# A nanobody against a bacterial short-chain dehydrogenase/reductase

The target, a putative bacterial short-chain dehydrogenase/reductase: MRGLKNKIAIIAGAAPGNIGGATAVRLAQEGATVVVADLNESAARLIADEIRAGGWKATSRRLDITDETSYKDLVDFTVNEHGRLDGLFNVAADLSQNTVGRDSDVMTVPIDVWRHTIDVTLTGYMHGVRHALPIMIKQGGGAIVNTMSTAVWMGEARRVAYQSAKAALYGLTRHTATLGGKHGVRCNSVAPGVILTRAALEATTQEYRTEILASVRSPRLGVPEDLAAMVAFLFSDDGAYVNGQTIVVDGGANFT

The starting nanobody, our binder: QVQLVESGGGLVQAGGSLRLSCAASGIELESFSVAWYRQDPGKQRALVARINRKGITKYDDSVKGRFTISRDNAKNTVHLQMNSLKPEDTAVYYCNALDIEFWLNYWGQGTQVTVSS

Computed backbone of the complex, before any changes:
Amino acid sequence: MRGLKNKIAIIAGAAPGNIGGATAVRLAQEGATVVVADLNESAARLIADEIRAGGWKATSRRLDITDETSYKDLVDFTVNEHGRLDGLFNVAADLSQNTVGRDSDVMTVPIDVWRHTIDVTLTGYMHGVRHALPIMIKQGGGAIVNTMSTAVWMGEARRVAYQSAKAALYGLTRHTATLGGKHGVRCNSVAPGVILTRAALEATTQEYRTEILASVRSPRLGVPEDLAAMVAFLFSDDGAYVNGQTIVVDGGANFT
Amino acid sequence: QVQLVESGGGLVQAGGSLRLSCAASGIELESFSVAWYRQDPGKQRALVARINRKGITKYDDSVKGRFTISRDNAKNTVHLQMNSLKPEDTAVYYCNALDIEFWLNYWGQGTQVTVSS
Repeated sequence: MRGLKNKIAIIAGAAPGNIGGATAVRLAQEGATVVVADLNESAARLIADEIRAGGWKATSRRLDITDETSYKDLVDFTVNEHGRLDGLFNVAADLSQNTVGRDSDVMTVPIDVWRHTIDVTLTGYMHGVRHALPIMIKQGGGAIVNTMSTAVWMGEARRVAYQSAKAALYGLTRHTATLGGKHGVRCNSVAPGVILTRAALEATTQEYRTEILASVRSPRLGVPEDLAAMVAFLFSDDGAYVNGQTIVVDGGANFT
Repeated sequence: QVQLVESGGGLVQAGGSLRLSCAASGIELESFSVAWYRQDPGKQRALVARINRKGITKYDDSVKGRFTISRDNAKNTVHLQMNSLKPEDTAVYYCNALDIEFWLNYWGQGTQVTVSS
């Protein structure tokens, strides 16, 4: 890919075996310097250590995206350390039993689950965009990627908070693309389908993954590296005319 | 507030039958892959039987022909009919529902099955 060498990118939500972690590794392999951020600082450090062991450039930071000061401090650190910020990947999510596991229908969802889901998924991403966008506009360049979900199109009877928060990222992404576009700053979303993260591998058997495979139009299920490749493209000079879009990466499971 | 509640366990003589039931609240089991697992003391849980969202079943080789898993979507329940029981079938049996979109496993509290010789 063209134009990733010496770019400075923040990955907000990166841990071993997840999409953020794979994306941090891929961008570093393409010659970027990555700032690997996660609520679990030890998880982010493992990714940064892996990247450095491969001879590439990374640092790690703790990030709570629901805390605007935490996100602002991460952006300020990046600019102070590297002089610029070229890429931001918002990929953090709370997919725990205490959040997604309690996310029910509109009549029954606990209000604390609804509010927390909005705080992480929508507000948390906005904190990153809010602080990164002025820097990128002043530089005359940058790329932001937000993580949506194919659940947005499925209309499931559960997960009302998750679906609503992910769908709202259309607005954040298109707004950001509009403000940044004339200044050379692009903002897009990716919408992952079924991806064999560490969590997915731990939750399933190989036989069961074969059963799930019937739901996609691909000879295999997706892996975190499939999302990493798309994000790297969107950050690269090869993605320069893609702005304000949501790109589905799901092996053809959904047509939008 | 997802709950899976198992029932139908107990003590039975070898050759007998039991019918385990798993009732769910807070989820619709029709949308889930549902399974029965067993746990022997000091061992990890092992798959006994599974029924997917399309109704396709899979059984551990040790129970094929003796156990039948079935789904009743109207009652939001899954059952394990256990026939020709052997002392080796003695274990705690757990109901499991897997949400494949978020990789979340829901577990019941378990029900004891004891097969006397």

The site combined a helical stretch around the target's Ala203, Glu207 and Tyr208, a patch around its Leu95 and Val100, and a charged loop bearing Glu156, Arg158 and Arg159. Every structure and binding outcome here was computed, not measured. Numbering is sequential along each chain, rather than by an antibody scheme.

## p.Lys58Asn

The predicted effect of p.Lys58Asn on binding was neutral. In the binder's CDR2, Lys58 had rested against the target's Glu207, which the shorter, uncharged asparagine only grazed. That contact seemed dispensable, and the starting sequence remained the working design.

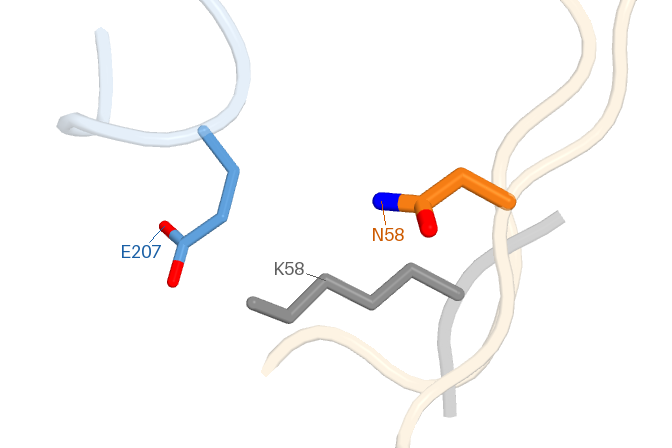
Here is p.Lys58Asn near Glu207, with the old side chain gray, the new one orange and the target's residues blue. In every panel, a dashed line is a polar contact in that particular model; the text counts only contacts that most of the models share.

## p.Leu104Phe

The predicted consequence of p.Leu104Phe was strengthened binding. The CDR3 leucine had lain against the target's Gln97 and Val100. Phenylalanine kept both and reached Ser96 and Gly101, so its broad ring probably covered this patch more fully. Elsewhere, the binder's Arg53 gained a salt bridge to the target's Glu156, and binder Asn105 traded a hydrogen bond with target Gln97 for one with Ala203. This became the working design.

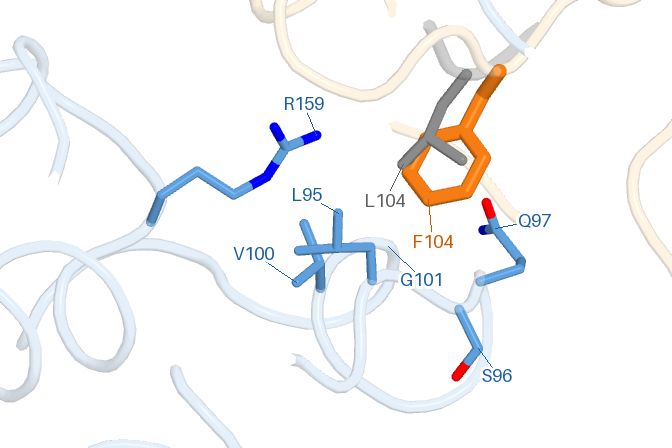
Here is p.Leu104Phe beside the target's Ser96, Gln97, Val100 and Gly101.

## p.Ser31Ile/p.Arg53Lys/p.Lys54Tyr

With these three changes introduced, predicted binding stayed about the same. In CDR1, Ile31 extended serine's contact with the target's Arg158 to Arg159. In CDR2, Lys53 preserved arginine's salt bridge to the target's Glu156, while Tyr54 brushed that glutamate where lysine had made no steady contact. None was carried forward.

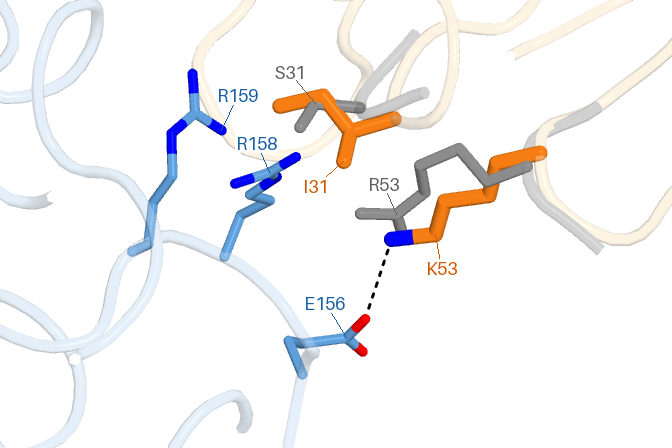
The p.Ser31Ile and p.Arg53Lys changes appear with the target's Glu156, Arg158 and Arg159.

## p.Lys54Tyr/p.Leu98Val/p.Asn105Ser

If I had to sum up the prediction for this trio in a word, it would be "better". This time the binder's Tyr54 hydrogen-bonded to the target's Glu156. In CDR3, Val98 kept leucine's contact with the target's Tyr208 but gave up Ala203, while Ser105 retained asparagine's hydrogen bond to the Ala203 backbone.

The binder's framework Tyr37 also gained hydrogen bonds to the target's Thr205 and Glu207, although binder Lys58 lost a salt bridge to the latter. Smaller CDR3 side chains may have let the surfaces settle differently, but no single change could be credited. All three entered the working design.

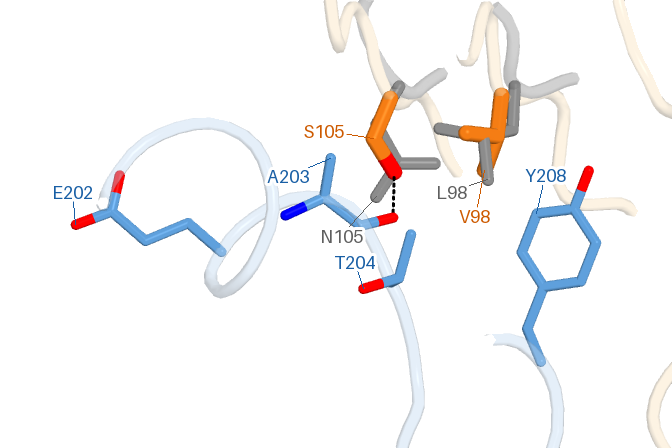
The p.Leu98Val and p.Asn105Ser changes appear with the target's Ala203, Thr204 and Tyr208.

## p.Ser31Ile

It seemed that p.Ser31Ile left predicted affinity where it was. The binder's serine had hydrogen-bonded to the target's Arg158, and isoleucine leaned against that residue instead. A polar contact was apparently traded for a nonpolar one of similar worth, and serine stayed.

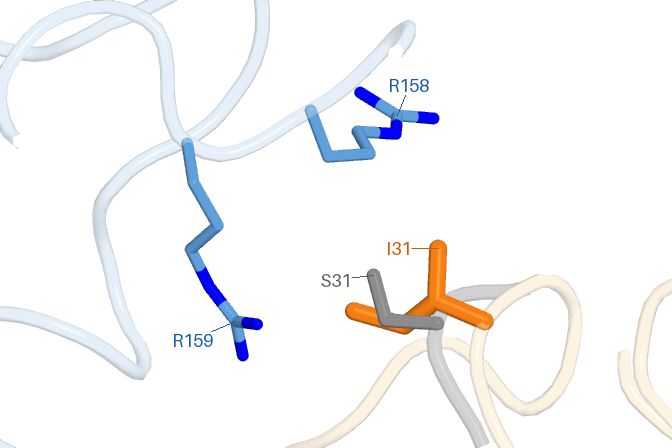
Here is p.Ser31Ile beside the target's Arg158 and Arg159.

## p.Ser31Thr/p.Glu101Val/p.Phe104Gly

The bottom line on this combination was poorer predicted binding. The binder's Thr31 touched the target's Arg158 without serine's hydrogen bond. Binder Glu101 had skimmed the target's Ser149, Ala151, Arg159 and Tyr162, whereas valine skimmed only Arg159. Glycine at 104, having no side chain, surrendered the ring's contacts with the target's Leu95, Ser96, Gln97 and Val100. That loss was the likeliest cause, though it was not isolated. The variant was dropped.

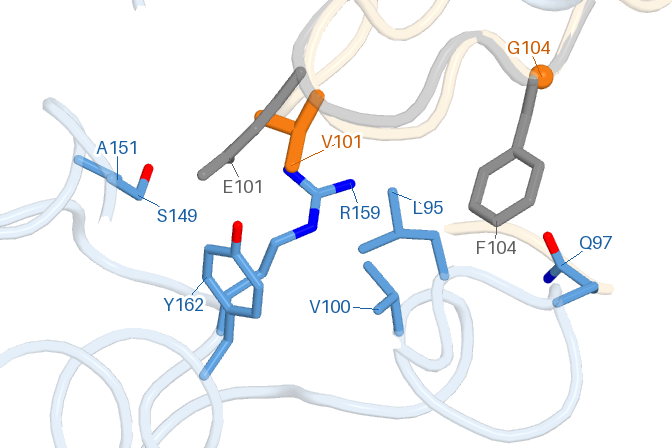
The p.Phe104Gly and p.Glu101Val changes appear with target residues including Leu95, Gln97, Val100 and Arg159.

## p.Glu28Phe

The modelled effect of p.Glu28Phe on binding was positive. This CDR1 glutamate had lain against the target's Arg158 without a salt bridge. Phenylalanine kept that contact and added the target's Gly101, Arg102 and Ser104, plausibly because a flat ring sits well against backbone and arginine side chains. Meanwhile, binder Glu30 gained a salt bridge to target Arg158, and binder Glu101 a hydrogen bond to target Ser149. Phe28 joined the working design.

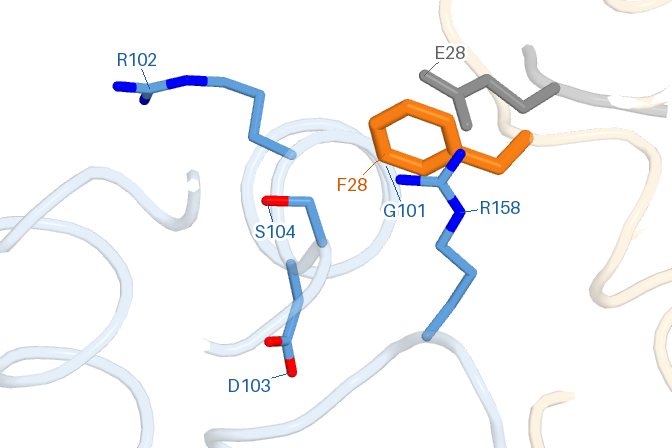
Here is p.Glu28Phe among the target's Gly101, Arg102, Ser104 and Arg158.

## p.Ser31Ile/p.Phe32Tyr/p.Lys58Asn

The computed consequence of these changes was preserved binding. The binder's Ile31 pressed against the target's Arg158 and Arg159, which serine had only brushed. Tyr32, like phenylalanine, grazed target Arg159, and now Gln97 too. Asn58 added a hydrogen bond to lysine's contact with the target's Glu211. Losing the hydrogen bond from binder Ser105 to target Ala203 may have offset these gains. The working design stood.

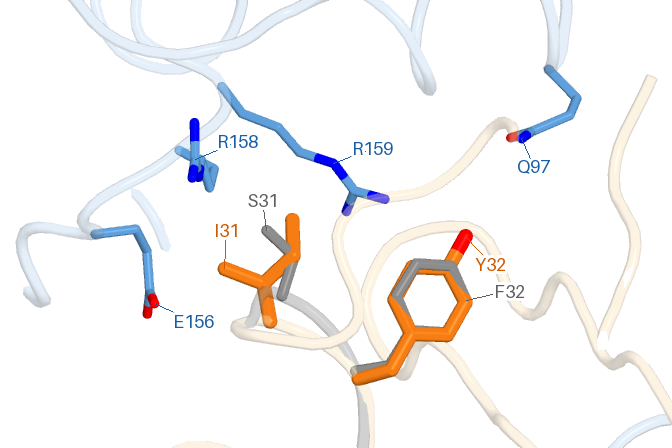
The p.Ser31Ile and p.Phe32Tyr changes appear with the target's Gln97, Arg158 and Arg159.

## p.Glu30Tyr

Once p.Glu30Tyr was introduced, predicted binding weakened sharply. The binder's glutamate had formed a salt bridge with the target's Arg158. Tyrosine could lie against that arginine but not balance its charge, and binder Phe28 lost touch with it as well. The charge pair therefore seemed important, and Glu30 stayed.

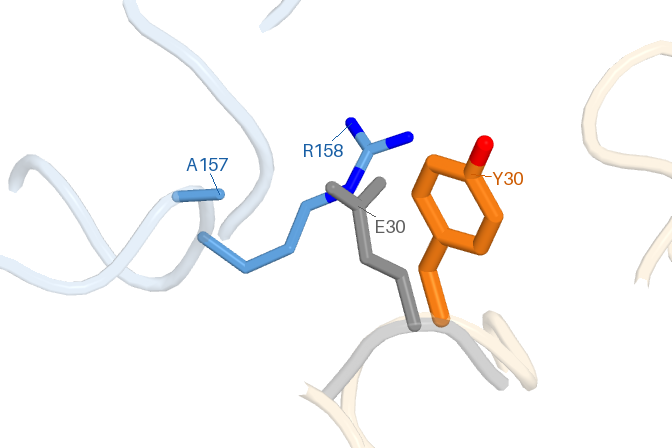
Here is p.Glu30Tyr beside the target's Ala157 and Arg158.

## p.Ser31Asp/p.Arg50Asn/p.Phe102Trp

Summed up briefly, the prediction for this variant was "far worse". No reliable pose emerged, so only the old contacts could guide us. The binder's Ser31 had been marginal, but its CDR2 Arg50 had formed salt bridges with the target's Glu207 and Glu211 and lain against Tyr208. Its CDR3 Phe102 had nestled among the target's Leu95, Val100, Arg159 and Tyr162. Asparagine lacks arginine's charge and reach, and tryptophan may have been too bulky, but the blame could not be divided. The variant was discarded.

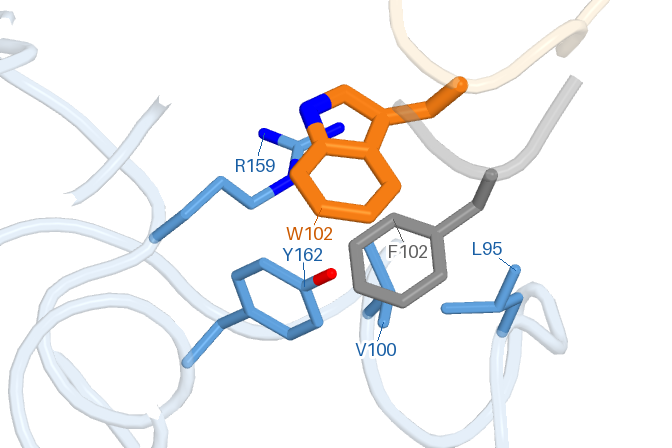
Here is p.Phe102Trp with the target's Leu95, Val100, Arg159 and Tyr162.

## p.Lys58Asn

On the current working design, p.Lys58Asn appeared to leave predicted affinity unchanged. The binder's lysine lay against the target's Glu211, and asparagine kept that contact while adding a hydrogen bond. The extra bond brought no evident benefit, perhaps because it competed with water, so lysine remained.

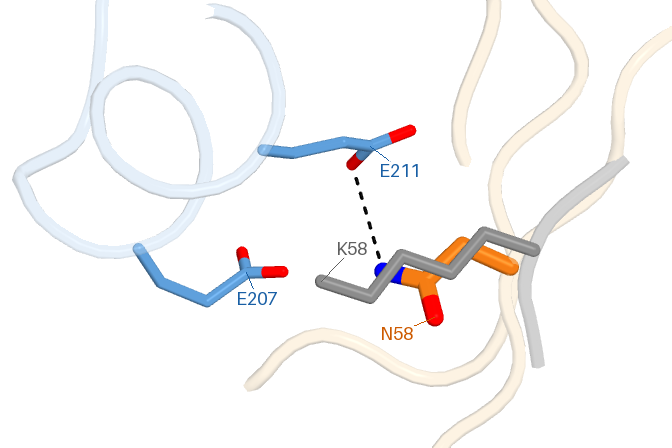
Here is p.Lys58Asn near the target's Glu207 and Glu211.

## p.Phe28Leu/p.Phe32Val/p.Arg50Ile

The bottom line here was much poorer predicted binding, with no trustworthy pose. The binder gave up the Phe28 ring that had covered the target's Gly101, Arg102, Ser104 and Arg158, and the Phe32 ring near target Arg159. Isoleucine at 50 could not replace arginine's salt bridges to the target's Glu207 and Glu211. Both variants lacking Arg50 had now fared badly, which suggested a role for it without isolating one. Nothing was kept.

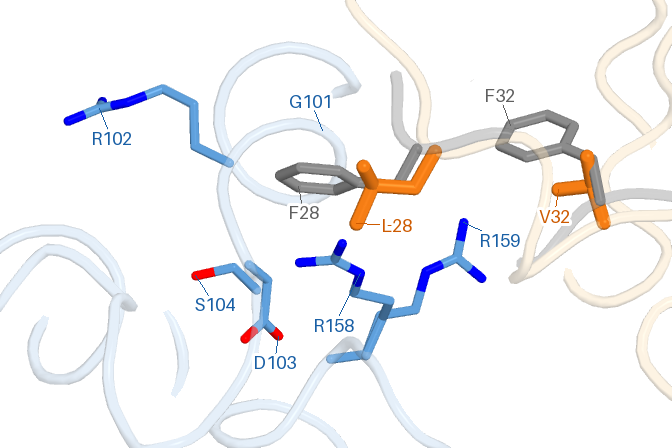
The p.Phe28Leu and p.Phe32Val changes, laid onto the earlier design's pose, appear near the target's Arg102, Arg158 and Arg159.

## p.Ser31Ile

The expected effect of p.Ser31Ile on binding was again neutral. Isoleucine made fuller contact with the target's Arg158 and Arg159 than the binder's serine had, yet that contact apparently counted for little. Serine was retained.

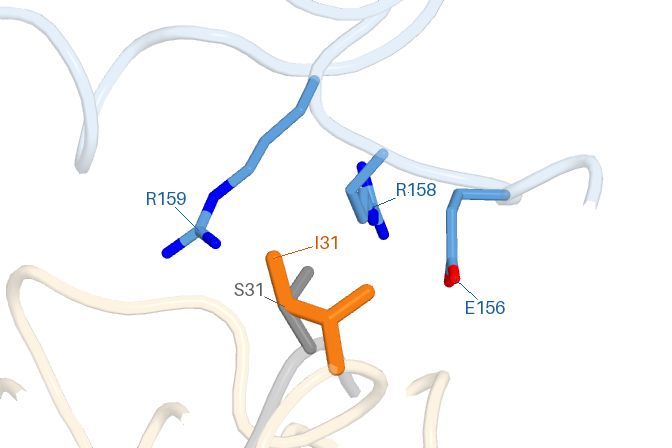
Here is p.Ser31Ile with the target's Glu156, Arg158 and Arg159.

## p.Ile100Val

The predicted consequence of p.Ile100Val was weakened binding. Both side chains at this CDR3 position touched the target's Tyr208, but valine is one carbon smaller. Binder Ser33 also stopped resting against that tyrosine, and binder Tyr37 against target Glu207. The missing carbon may have loosened the fit along this helix, and isoleucine stayed.

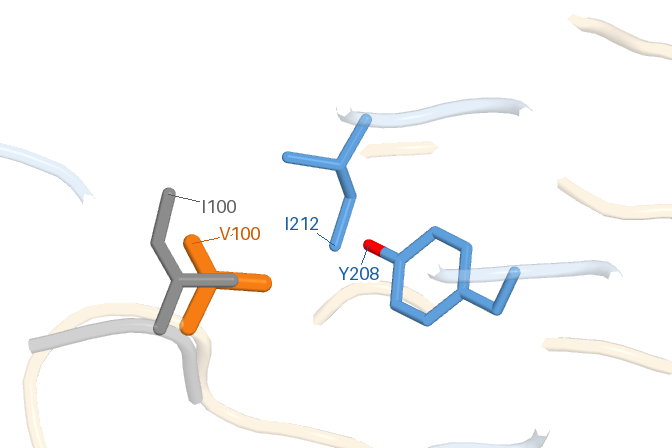
Here is p.Ile100Val beside the target's Tyr208 and Ile212.

## p.Phe32Glu

When p.Phe32Glu was introduced, predicted binding fell steeply, and no dependable pose was found. The binder's Phe32 had only grazed the target's Arg159, so its contacts did not explain this. Since tyrosine had been tolerated in one combination and valine had appeared in a much poorer one, an aromatic ring here may support the binder's own loops. The change was rejected.

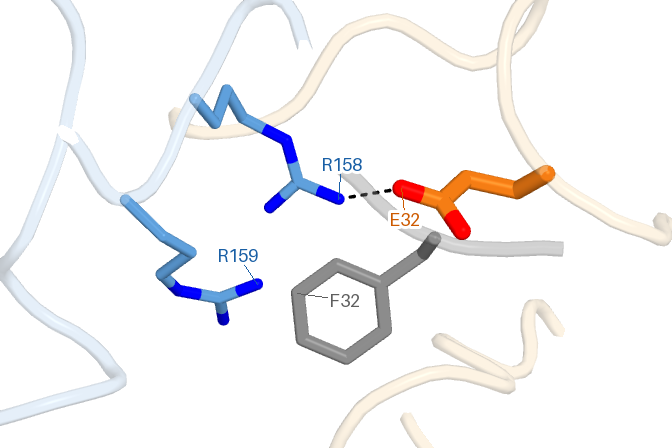
Here is p.Phe32Glu near the target's Arg158 and Arg159.

## What this target wants

The best design carried p.Glu28Phe/p.Lys54Tyr/p.Leu98Val/p.Leu104Phe/p.Asn105Ser. Its predicted binding was far better than the starting nanobody's, although confidence in the modelled interface was only moderate.

Its sequence: QVQLVESGGGLVQAGGSLRLSCAASGIFLESFSVAWYRQDPGKQRALVARINRYGITKYDDSVKGRFTISRDNAKNTVHLQMNSLKPEDTAVYYCNAVDIEFWFSYWGQGTQVTVSS

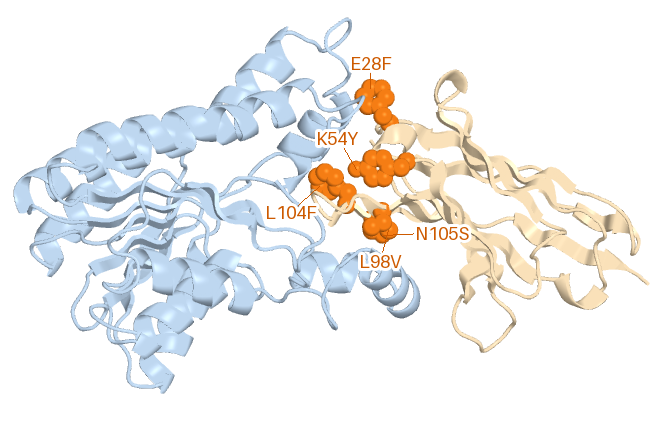
The whole final complex shows the target in pale blue, the binder in pale orange and the changed side chains as orange spheres.

The predictions favored aromatic rings at binder positions 28 and 104, covering the target around Arg102 and Val100, and isoleucine over valine at binder position 100, against target Tyr208. Binder Phe102 and Trp103 supplied further nonpolar contact, against the target's Tyr162 patch and Ala199 helix respectively, though neither was tested alone.

They also favored complementary charges: binder Glu30 opposite target Arg158 and, less certainly, binder Arg50 opposite target Glu207 and Glu211. Binder Tyr54, Val98 and Ser105 were supported only as a group, while the single changes at 31 and 58 made little difference.

The predictions argued against removing those charge pairs, shrinking the binder's side chains at 100 or 104, or replacing its ring at 32 with an acid, however little that ring touched the target.